# Editing a nanobody against protein-N(pi)-phosphohistidine--D-fructose phosphotransferase

Target sequence (possibly a single domain of the enzyme): MNSSLPLNNLEYMMNIVGITACTAGIAHTYIAKEKLIQAALSLGHSIKVETQGSIGVDDKLSPEDIANADIVILATDIGIGGLERFKNKHVVEVPIATVVKSPKSLIQKIQEKMQK

Starting nanobody, numbered sequentially along the chain: QVQLVESGGGLVQPGGSLRLSCAASGFTFSKYIMNWYRQVPGQGLEWVTSILNDGGAAYADSVKGRFTVSRDNPKSTVSLQMNSLKPEDTGVYYCMAVRIGRAKEKHWGQGTQVTVSS

Here is the predicted structure of the unmutated complex.
């Protein structure tokens, strides 16, 4: 029984909120959302991701979600609504391709920057 | 009192199956992301799978297709069905709960041992 192992090794725990939005249609928007969520969860973070598209907004971030966020990740290839919500937050903007290609590396770089 | 209690571990031969369960109490279960981690001998703590409060799940590449996580919000339980088990799946499996928006409030169970050996 491994009862002596401390379980506090997850020291870079952030509340992440994100927005994904893409010109190429809904599928890329949701692929990016899934990639971002998987990467954040694998690193021990809390995450919620809003999608914006031509049909509307899904999983819209509440004022409480935004207030609790340590970092806002904008994975957008188009203009999005509601950017004023983030005026006092640390925001990272990246192309959707970055999230699809290297989501874990993106979050790890953000973690390193946030620790300073 | 927040409490997470894992069960269902044991000794199984390669190719076998086990179902782990984690019973939670002392918090509003439906507001939490539930996670499974494992401590593998010779390696650090490894993320296995997570399930969002709405049932959306994510898996480590090493377990995709073999493991399935599920949750029962009314019963405050999360389960991990482990199929096609391999010796490298051996370890102590921990349930962890984190509330959405409060990532520093993590709660851990005490773990359950899974041993996959011929």
């Amino acid at each position: 029984m491994n009862s002596s192992l401390p379980l506090n090794n997850l020291e870079y725990m952030m509340n992440i909120v994100g927005i994904t939005a893409c010109t190429a249609g809904i599928a890329h928007t949701y692929i990016a959302k899934e990639k971002l969520i998987q990467a954040a969860l694998s690193l021990g973070h809390s995450i919620k991701v809003e999608t914006q598209g031509s049909i509307g907004v899904d999983d819209k971030l509440s004022p409480e979600d935004i207030a609790n966020a340590d970092i806002v990740i904008l994975a957008t290839d188009i203009g999005i609504g509601g950017l004023e919500r983030f005026k006092n937050k640390h925001v990272v903007e990246v192309p959707i391709a970055t999230v699809v290609k290297s989501p874990k590396s993106l979050i790890q770089k953000i973690q390193e920057k946030m620790q300073k | 009192q927040v409490q997470l209690v894992e069960s269902g571990g044991g000794l199984v031969q390669p190719g076998g199956s086990l179902r782990l369960s984690c019973a939670a109490s002392g918090f509003t279960f439906s507001k939490y992301i539930m996670n499974w981690y494992r401590q593998v001998p010779g390696q650090g703590l490894e993320w296995v799978t997570s399930i969002l409060n709405d049932g959306g799940a994510a898996y480590a590449d090493s377990v995709k297709g073999r493991f399935t996580v599920s949750r029962d919000n009314p019963k405050s339980t999360v389960s991990l069905q482990m199929n096609s088990l391999k010796p490298e799946d051996t370890g102590v499996y921990y349930c962890m709960a984190v509330r959405i928006g409060r990532a520093k409030e993590k709660h851990w169970g005490q773990g359950t041992q899974v041993t996959v050996s011929s």

All structures and binding effects described here were predicted by computer, and none was measured in a lab.

## Candidate 1: L52K+Y59F

Both edits fell in the nanobody's CDR2, where L52 rested against target helix residues I37 and L41, and Y59 made a backbone hydrogen bond to target Q38. The candidate was a poorer predicted binder, with no reliable pose. A charged lysine may suit that greasy patch badly, though the two edits could not be separated.

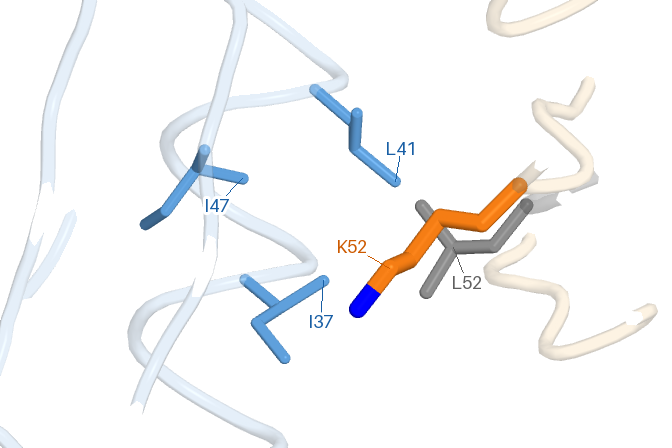
L52K near target I37, L41 and I47, with the old side chain gray, the new one orange and target residues blue. Dashes in these pictures mark polar contacts in a single prediction; the text counts only contacts that most of the models share.

## Candidate 2: R102A+A103Y

In CDR3, R102 and A103 both formed backbone hydrogen bonds to target N15, and A103 also touched target M13 and M14. The pair was predicted to be highly deleterious. No convincing complex emerged, perhaps because tyrosine was too big for alanine's place, or because the arginine was missed.

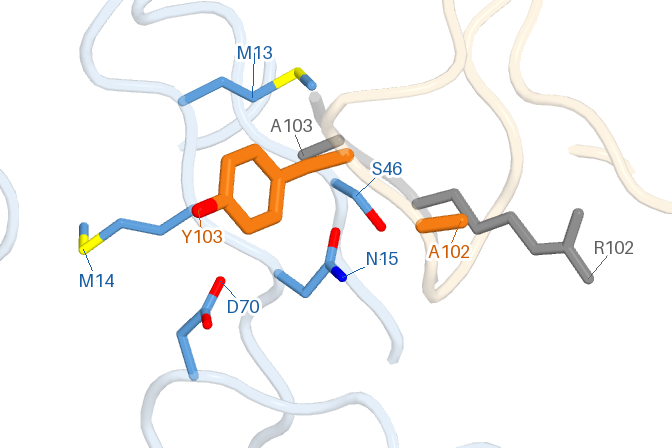
R102A+A103Y beside target M13, M14 and N15.

## Candidate 3: A58G+I100L

A58 in CDR2 leaned on target Q38, while I100 in CDR3 only grazed target S46. This candidate was predicted to bind more weakly than the incumbent, the best design so far. L100 reached target K48, but G58 merely brushed target Q38 and L41. Losing alanine's methyl group may have cost more than the leucine added.

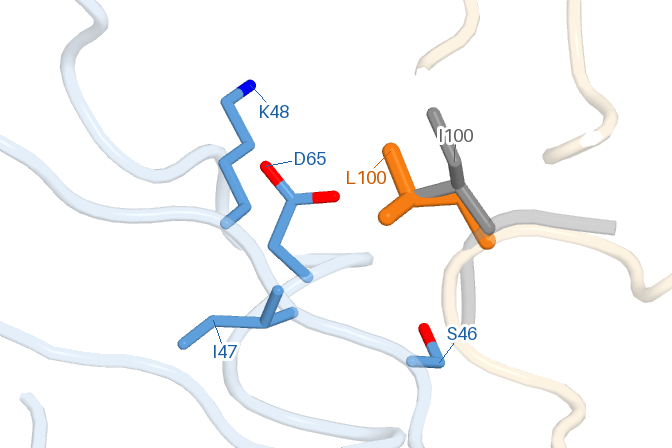
I100L among target S46, I47, K48 and D65.

## Candidate 4: R102L+K104V

Two positive CDR3 residues became hydrophobic: R102, bonded through the backbone to target N15, and K104, in faint contact with target M13. The result was inferior by the score, and its pose was uncertain. The lost charges may have mattered, since the target carries acidic residues near this loop.

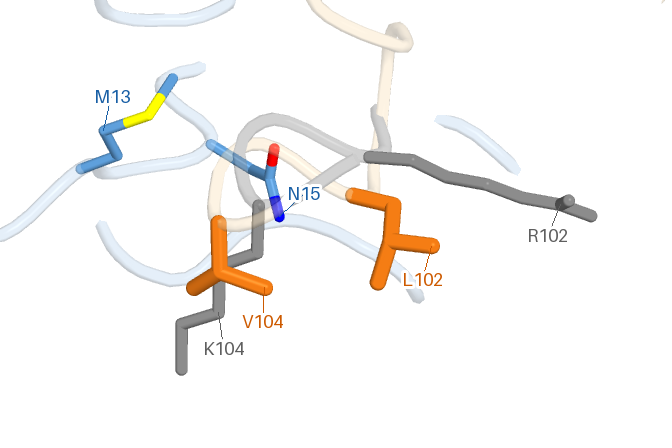
R102L+K104V near target M13 and N15.

## Candidate 5: L52I+A103R

L52 lay on target I37 and L41, and A103 sat against target M13 and M14 while bonding to N15. Replacing both gave a far poorer predicted binder that could not be placed with confidence. Leucine to isoleucine is a mild swap, so the long arginine was the likelier, though unproven, cause.

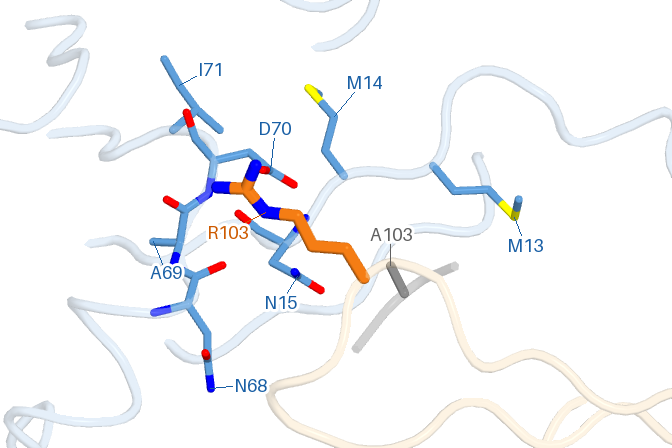
A103R laid onto the earlier design's pose, near target M13, M14, N15 and D70.

## Candidate 6: G101R+R102K

G101 in CDR3 made backbone hydrogen bonds to target strand residues N15 and S46, and R102 made one to target N15. The edits were predicted to be roughly neutral, so the incumbent stayed.

Those bonds survived. R101 added salt bridges to target E64 and D65 and touched N68, while the nanobody's I33 reached target S46. Evidently position 101 had room for a long side chain, but the contacts did not explain the lack of a gain.

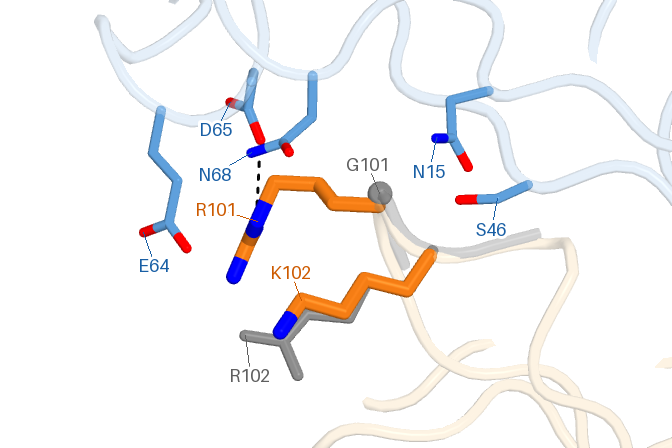
G101R+R102K with target N15, S46, E64, D65 and N68.

## Candidate 7: S50M+Y59M

In CDR2, the small S50 touched target L41, and Y59 had its backbone bond to target Q38. Methionine at both sites was predicted to be very harmful, and no dependable pose was found. One possibility was that M50 crowded the target helix.

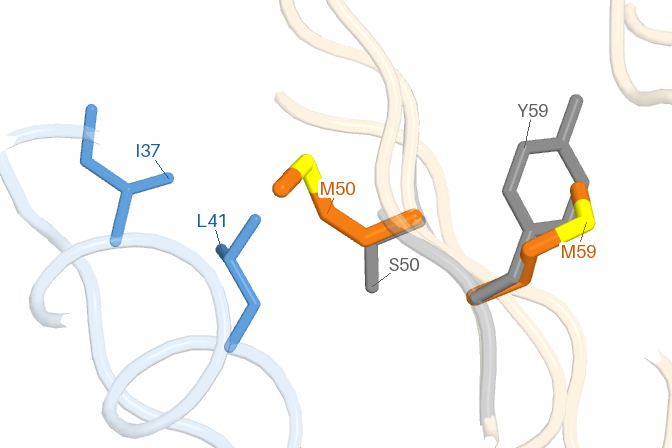
S50M+Y59M laid onto the earlier design's pose, by target I37 and L41.

## Candidate 8: G101D

This edit put an acid in place of the glycine whose backbone bonded to target N15 and S46. The candidate was predicted to bind far more weakly, with an uncertain pose. Arginine here had reached target E64 and D65, so aspartate was probably repelled by those same negative charges.

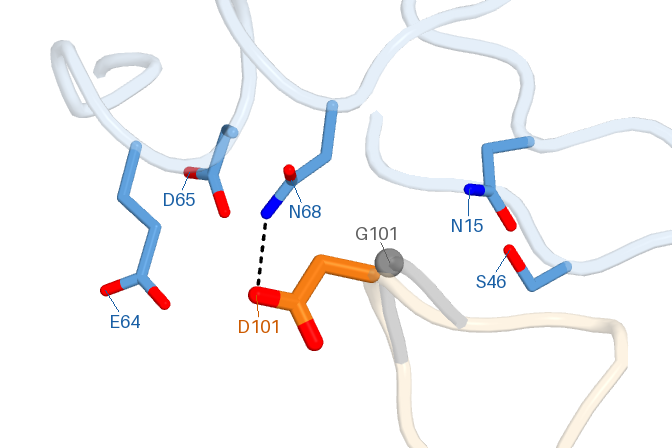
G101D near target N15, S46, E64 and D65.

## Candidate 9: I33L

I33 in CDR1 lay against target L41. Its isomer leucine made for a poorer predicted binder. L33 still touched target L41, while the nanobody's K106 moved its hydrogen bond from the backbone of target G44 to that of L10. The contacts offered no clear reason, though isoleucine's shape may simply have fitted better.

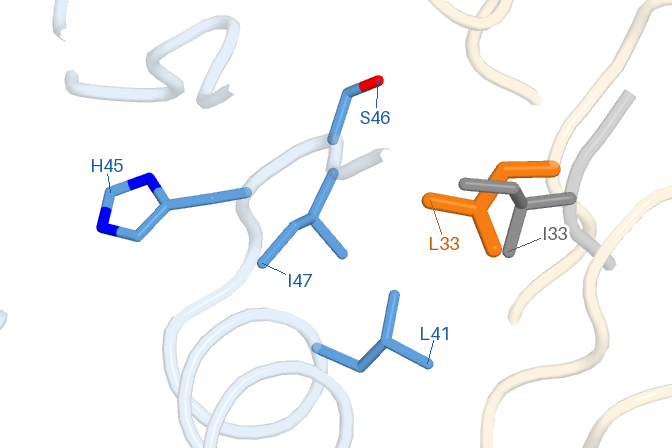
I33L beside target L41, H45, S46 and I47.

## Candidate 10: I100T+A103L

I100 had only a glancing contact with target S46, whereas A103 touched target M13 and M14 and bonded to N15. The candidate was far inferior by the score and lacked a trustworthy pose. Like tyrosine and arginine, leucine may have been too large for position 103, although each came with a second edit.

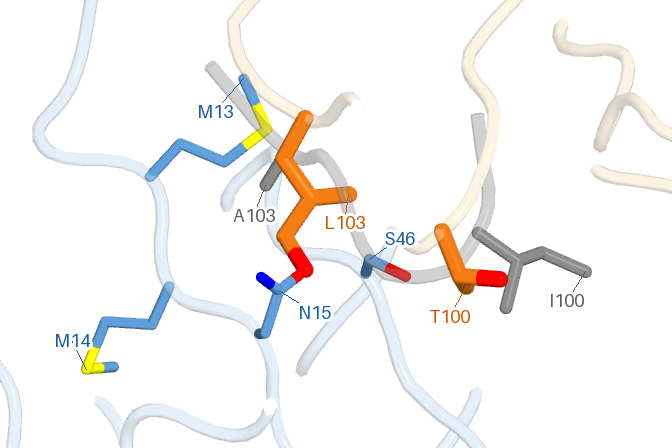
I100T+A103L near target M13, M14, N15 and S46.

## Candidate 11: S50Y

Here S50, which touched target L41, was replaced on its own. Tyrosine was predicted to be strongly deleterious, leaving the complex ill defined. Taken with the methionine in candidate 7, this suggested that position 50 had little room to spare.

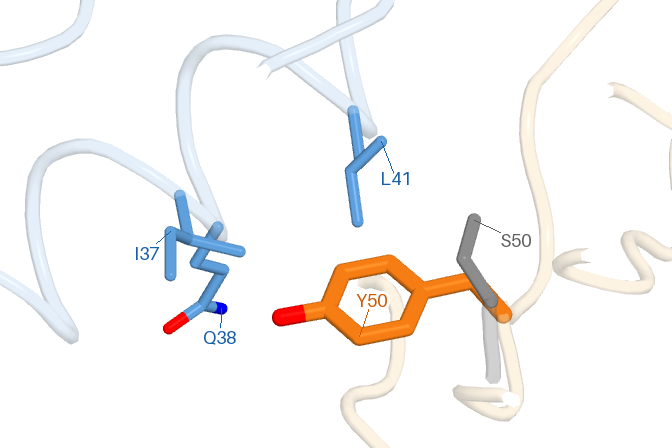
S50Y next to target I37, Q38 and L41.

## Candidate 12: Y59R+A103L

Y59 made the backbone bond to target Q38, and A103 contacted target M13, M14 and N15. Together the edits were predicted to be very harmful. No credible pose emerged, which again fitted crowding at 103 without clearing R59.

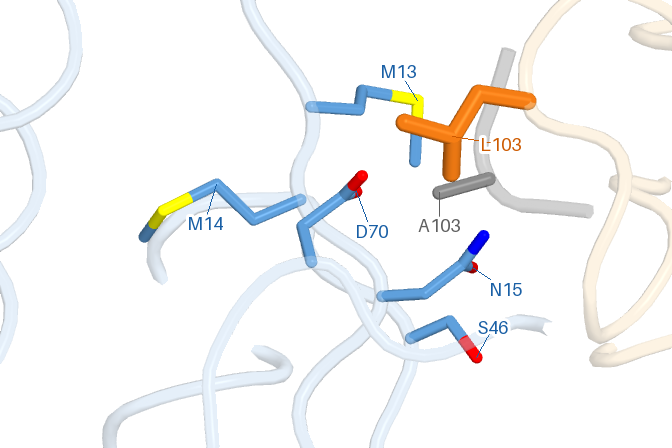
A103L beside target M13, M14 and N15.

## Candidate 13: I100Q+G101L

I100 skimmed target S46, and G101 held target N15 and S46 through backbone hydrogen bonds. This candidate was a better predicted binder and became the incumbent.

Q100 hydrogen-bonded to the backbone of target I47 and touched K48. L101 kept both backbone bonds and nestled against target N15, V17, I47, K48 and D65. Elsewhere in the nanobody, R102 gained a salt bridge to target E64, and K106 lost its bond to target G44. Leucine plausibly covered a partly hydrophobic surface that glycine had left bare, though glutamine may share the credit.

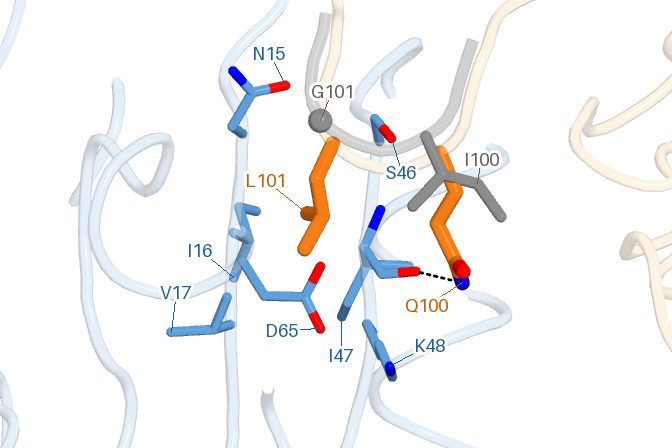
I100Q+G101L against target N15, V17, S46, I47, K48 and D65.

## Candidate 14: L52F+L101A

L52 touched target I37 and L41, while the new L101 spanned target N15, V17, I47, K48 and D65. The candidate was predicted to bind much more weakly than the incumbent and had no reliable pose. Alanine would give up most of leucine's packing, but glycine had been tolerated there, so the bulky F52 may also have contributed.

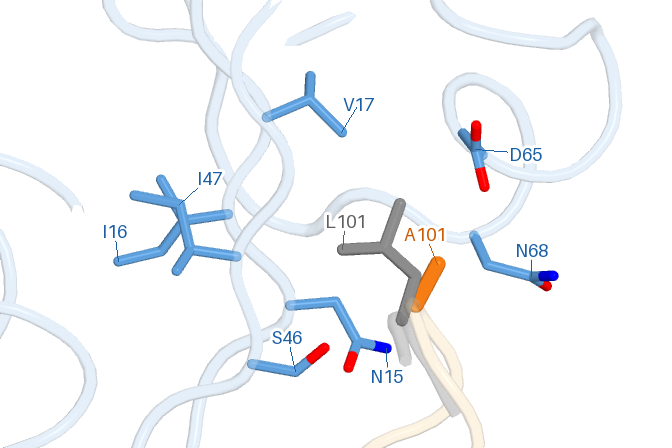
L101A near target N15, V17, I47 and D65.

## Candidate 15: Y59F+L101R

Y59 bonded to target Q38, and L101 covered the surface around target V17 and I47. The pair was inferior by the score.

F59 kept the backbone bond. R101 formed salt bridges with target E64 and D65 but gave up leucine's packing on target V17, I47 and K48, and R102 lost its own bridge to target E64. The nanobody gained contacts with target M14 and S46 but lost one with I37. Hydrophobic packing at 101 seemed to be worth more than charge pairing, although Y59F was not tested alone.

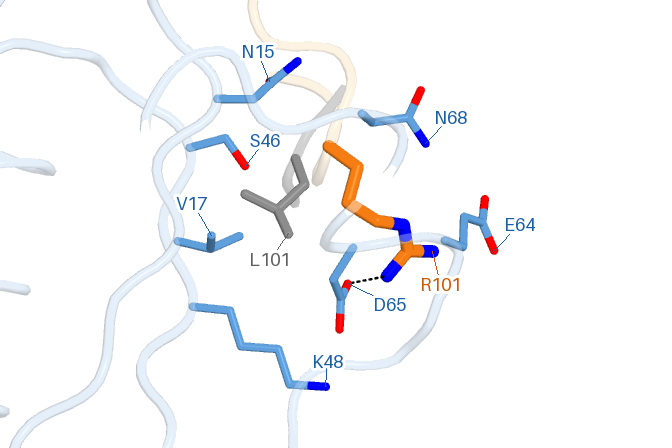
L101R among target V17, K48, E64, D65 and N68.

## Candidate 16: A103T

In the incumbent, A103 touched target M13 and made a backbone bond to N15. Threonine was predicted to be beneficial, and the edit was carried forward.

T103 itself hardly met target M13 and no longer bonded to N15. L101 traded its backbone bond to target N15 for one to N68, I33 and L101 both packed against target S46, and Q100 lost its packing on target K48. The modestly larger residue may have reseated the loop, but its own contacts did not explain the gain.

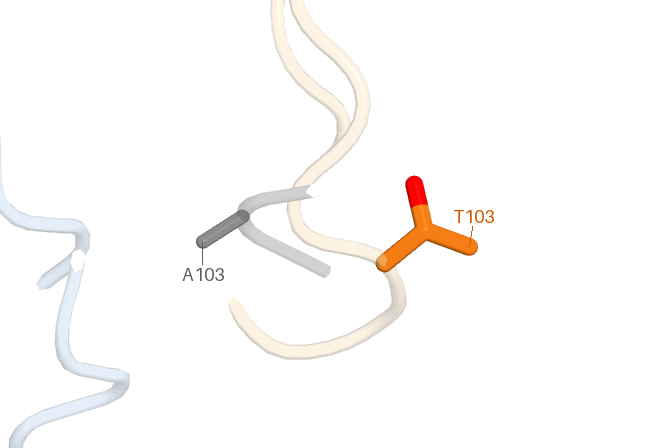
A103T with the old binder laid onto the new pose, and no target residue close enough to be drawn.

## Candidate 17: L52I+G56L

In CDR2, L52 rested on target I37 and L41, while G56 had no lasting contact with the target. The candidate was predicted to bind more tightly and became the incumbent.

I52 kept both contacts, and L56 lay along the target helix at E34, I37 and Q38. The backbone bond to target Q38 passed from Y59 to A57, A58 replaced W47 against target L41, and L101 lost its bond to target N68. The extra helix coverage from L56 was the likeliest reason, though neither edit was isolated.

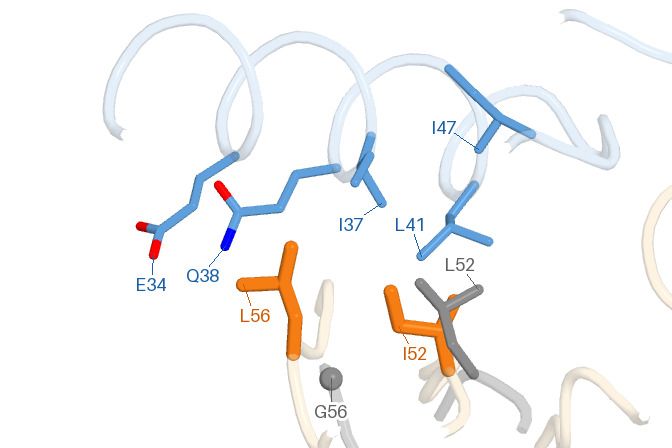
L52I+G56L against target E34, I37, Q38 and L41.

## The best design

The best design carried L52I+G56L+I100Q+G101L+A103T. It was a far better predicted binder than the starting nanobody, with a confidently modelled interface.

Final sequence: QVQLVESGGGLVQPGGSLRLSCAASGFTFSKYIMNWYRQVPGQGLEWVTSIINDGLAAYADSVKGRFTVSRDNPKSTVSLQMNSLKPEDTGVYYCMAVRQLRTKEKHWGQGTQVTVSS

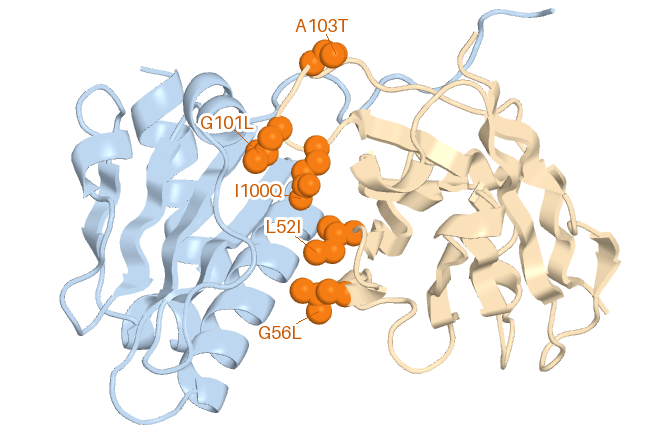
The final complex, with the target pale blue, the nanobody pale orange and the side chains that differ from the start as orange spheres.

## What this target wants

The predictions favored a binder that covers two patches. On the target helix bearing I37, Q38 and L41, they favored aliphatic side chains: the nanobody's I33, I52, L56 and A58, with a small serine at 50. Tyrosine at 50 and leucine at 33 were each predicted to weaken binding, and candidates with lysine or phenylalanine at 52 also fared badly.

At the target strands bearing N15 and S46, they favored backbone hydrogen bonds from CDR3, a polar glutamine at 100 and a leucine at 101 reaching target V17 and I47. Positive charge suited the flanking acids: in the final model, R102 paired with target E64 and D65, and K104 with target D70. Position 103 did best with threonine. The predictions argued against an acid at 101 and, less directly, against bulky residues at 103 or removing both positive charges at 102 and 104.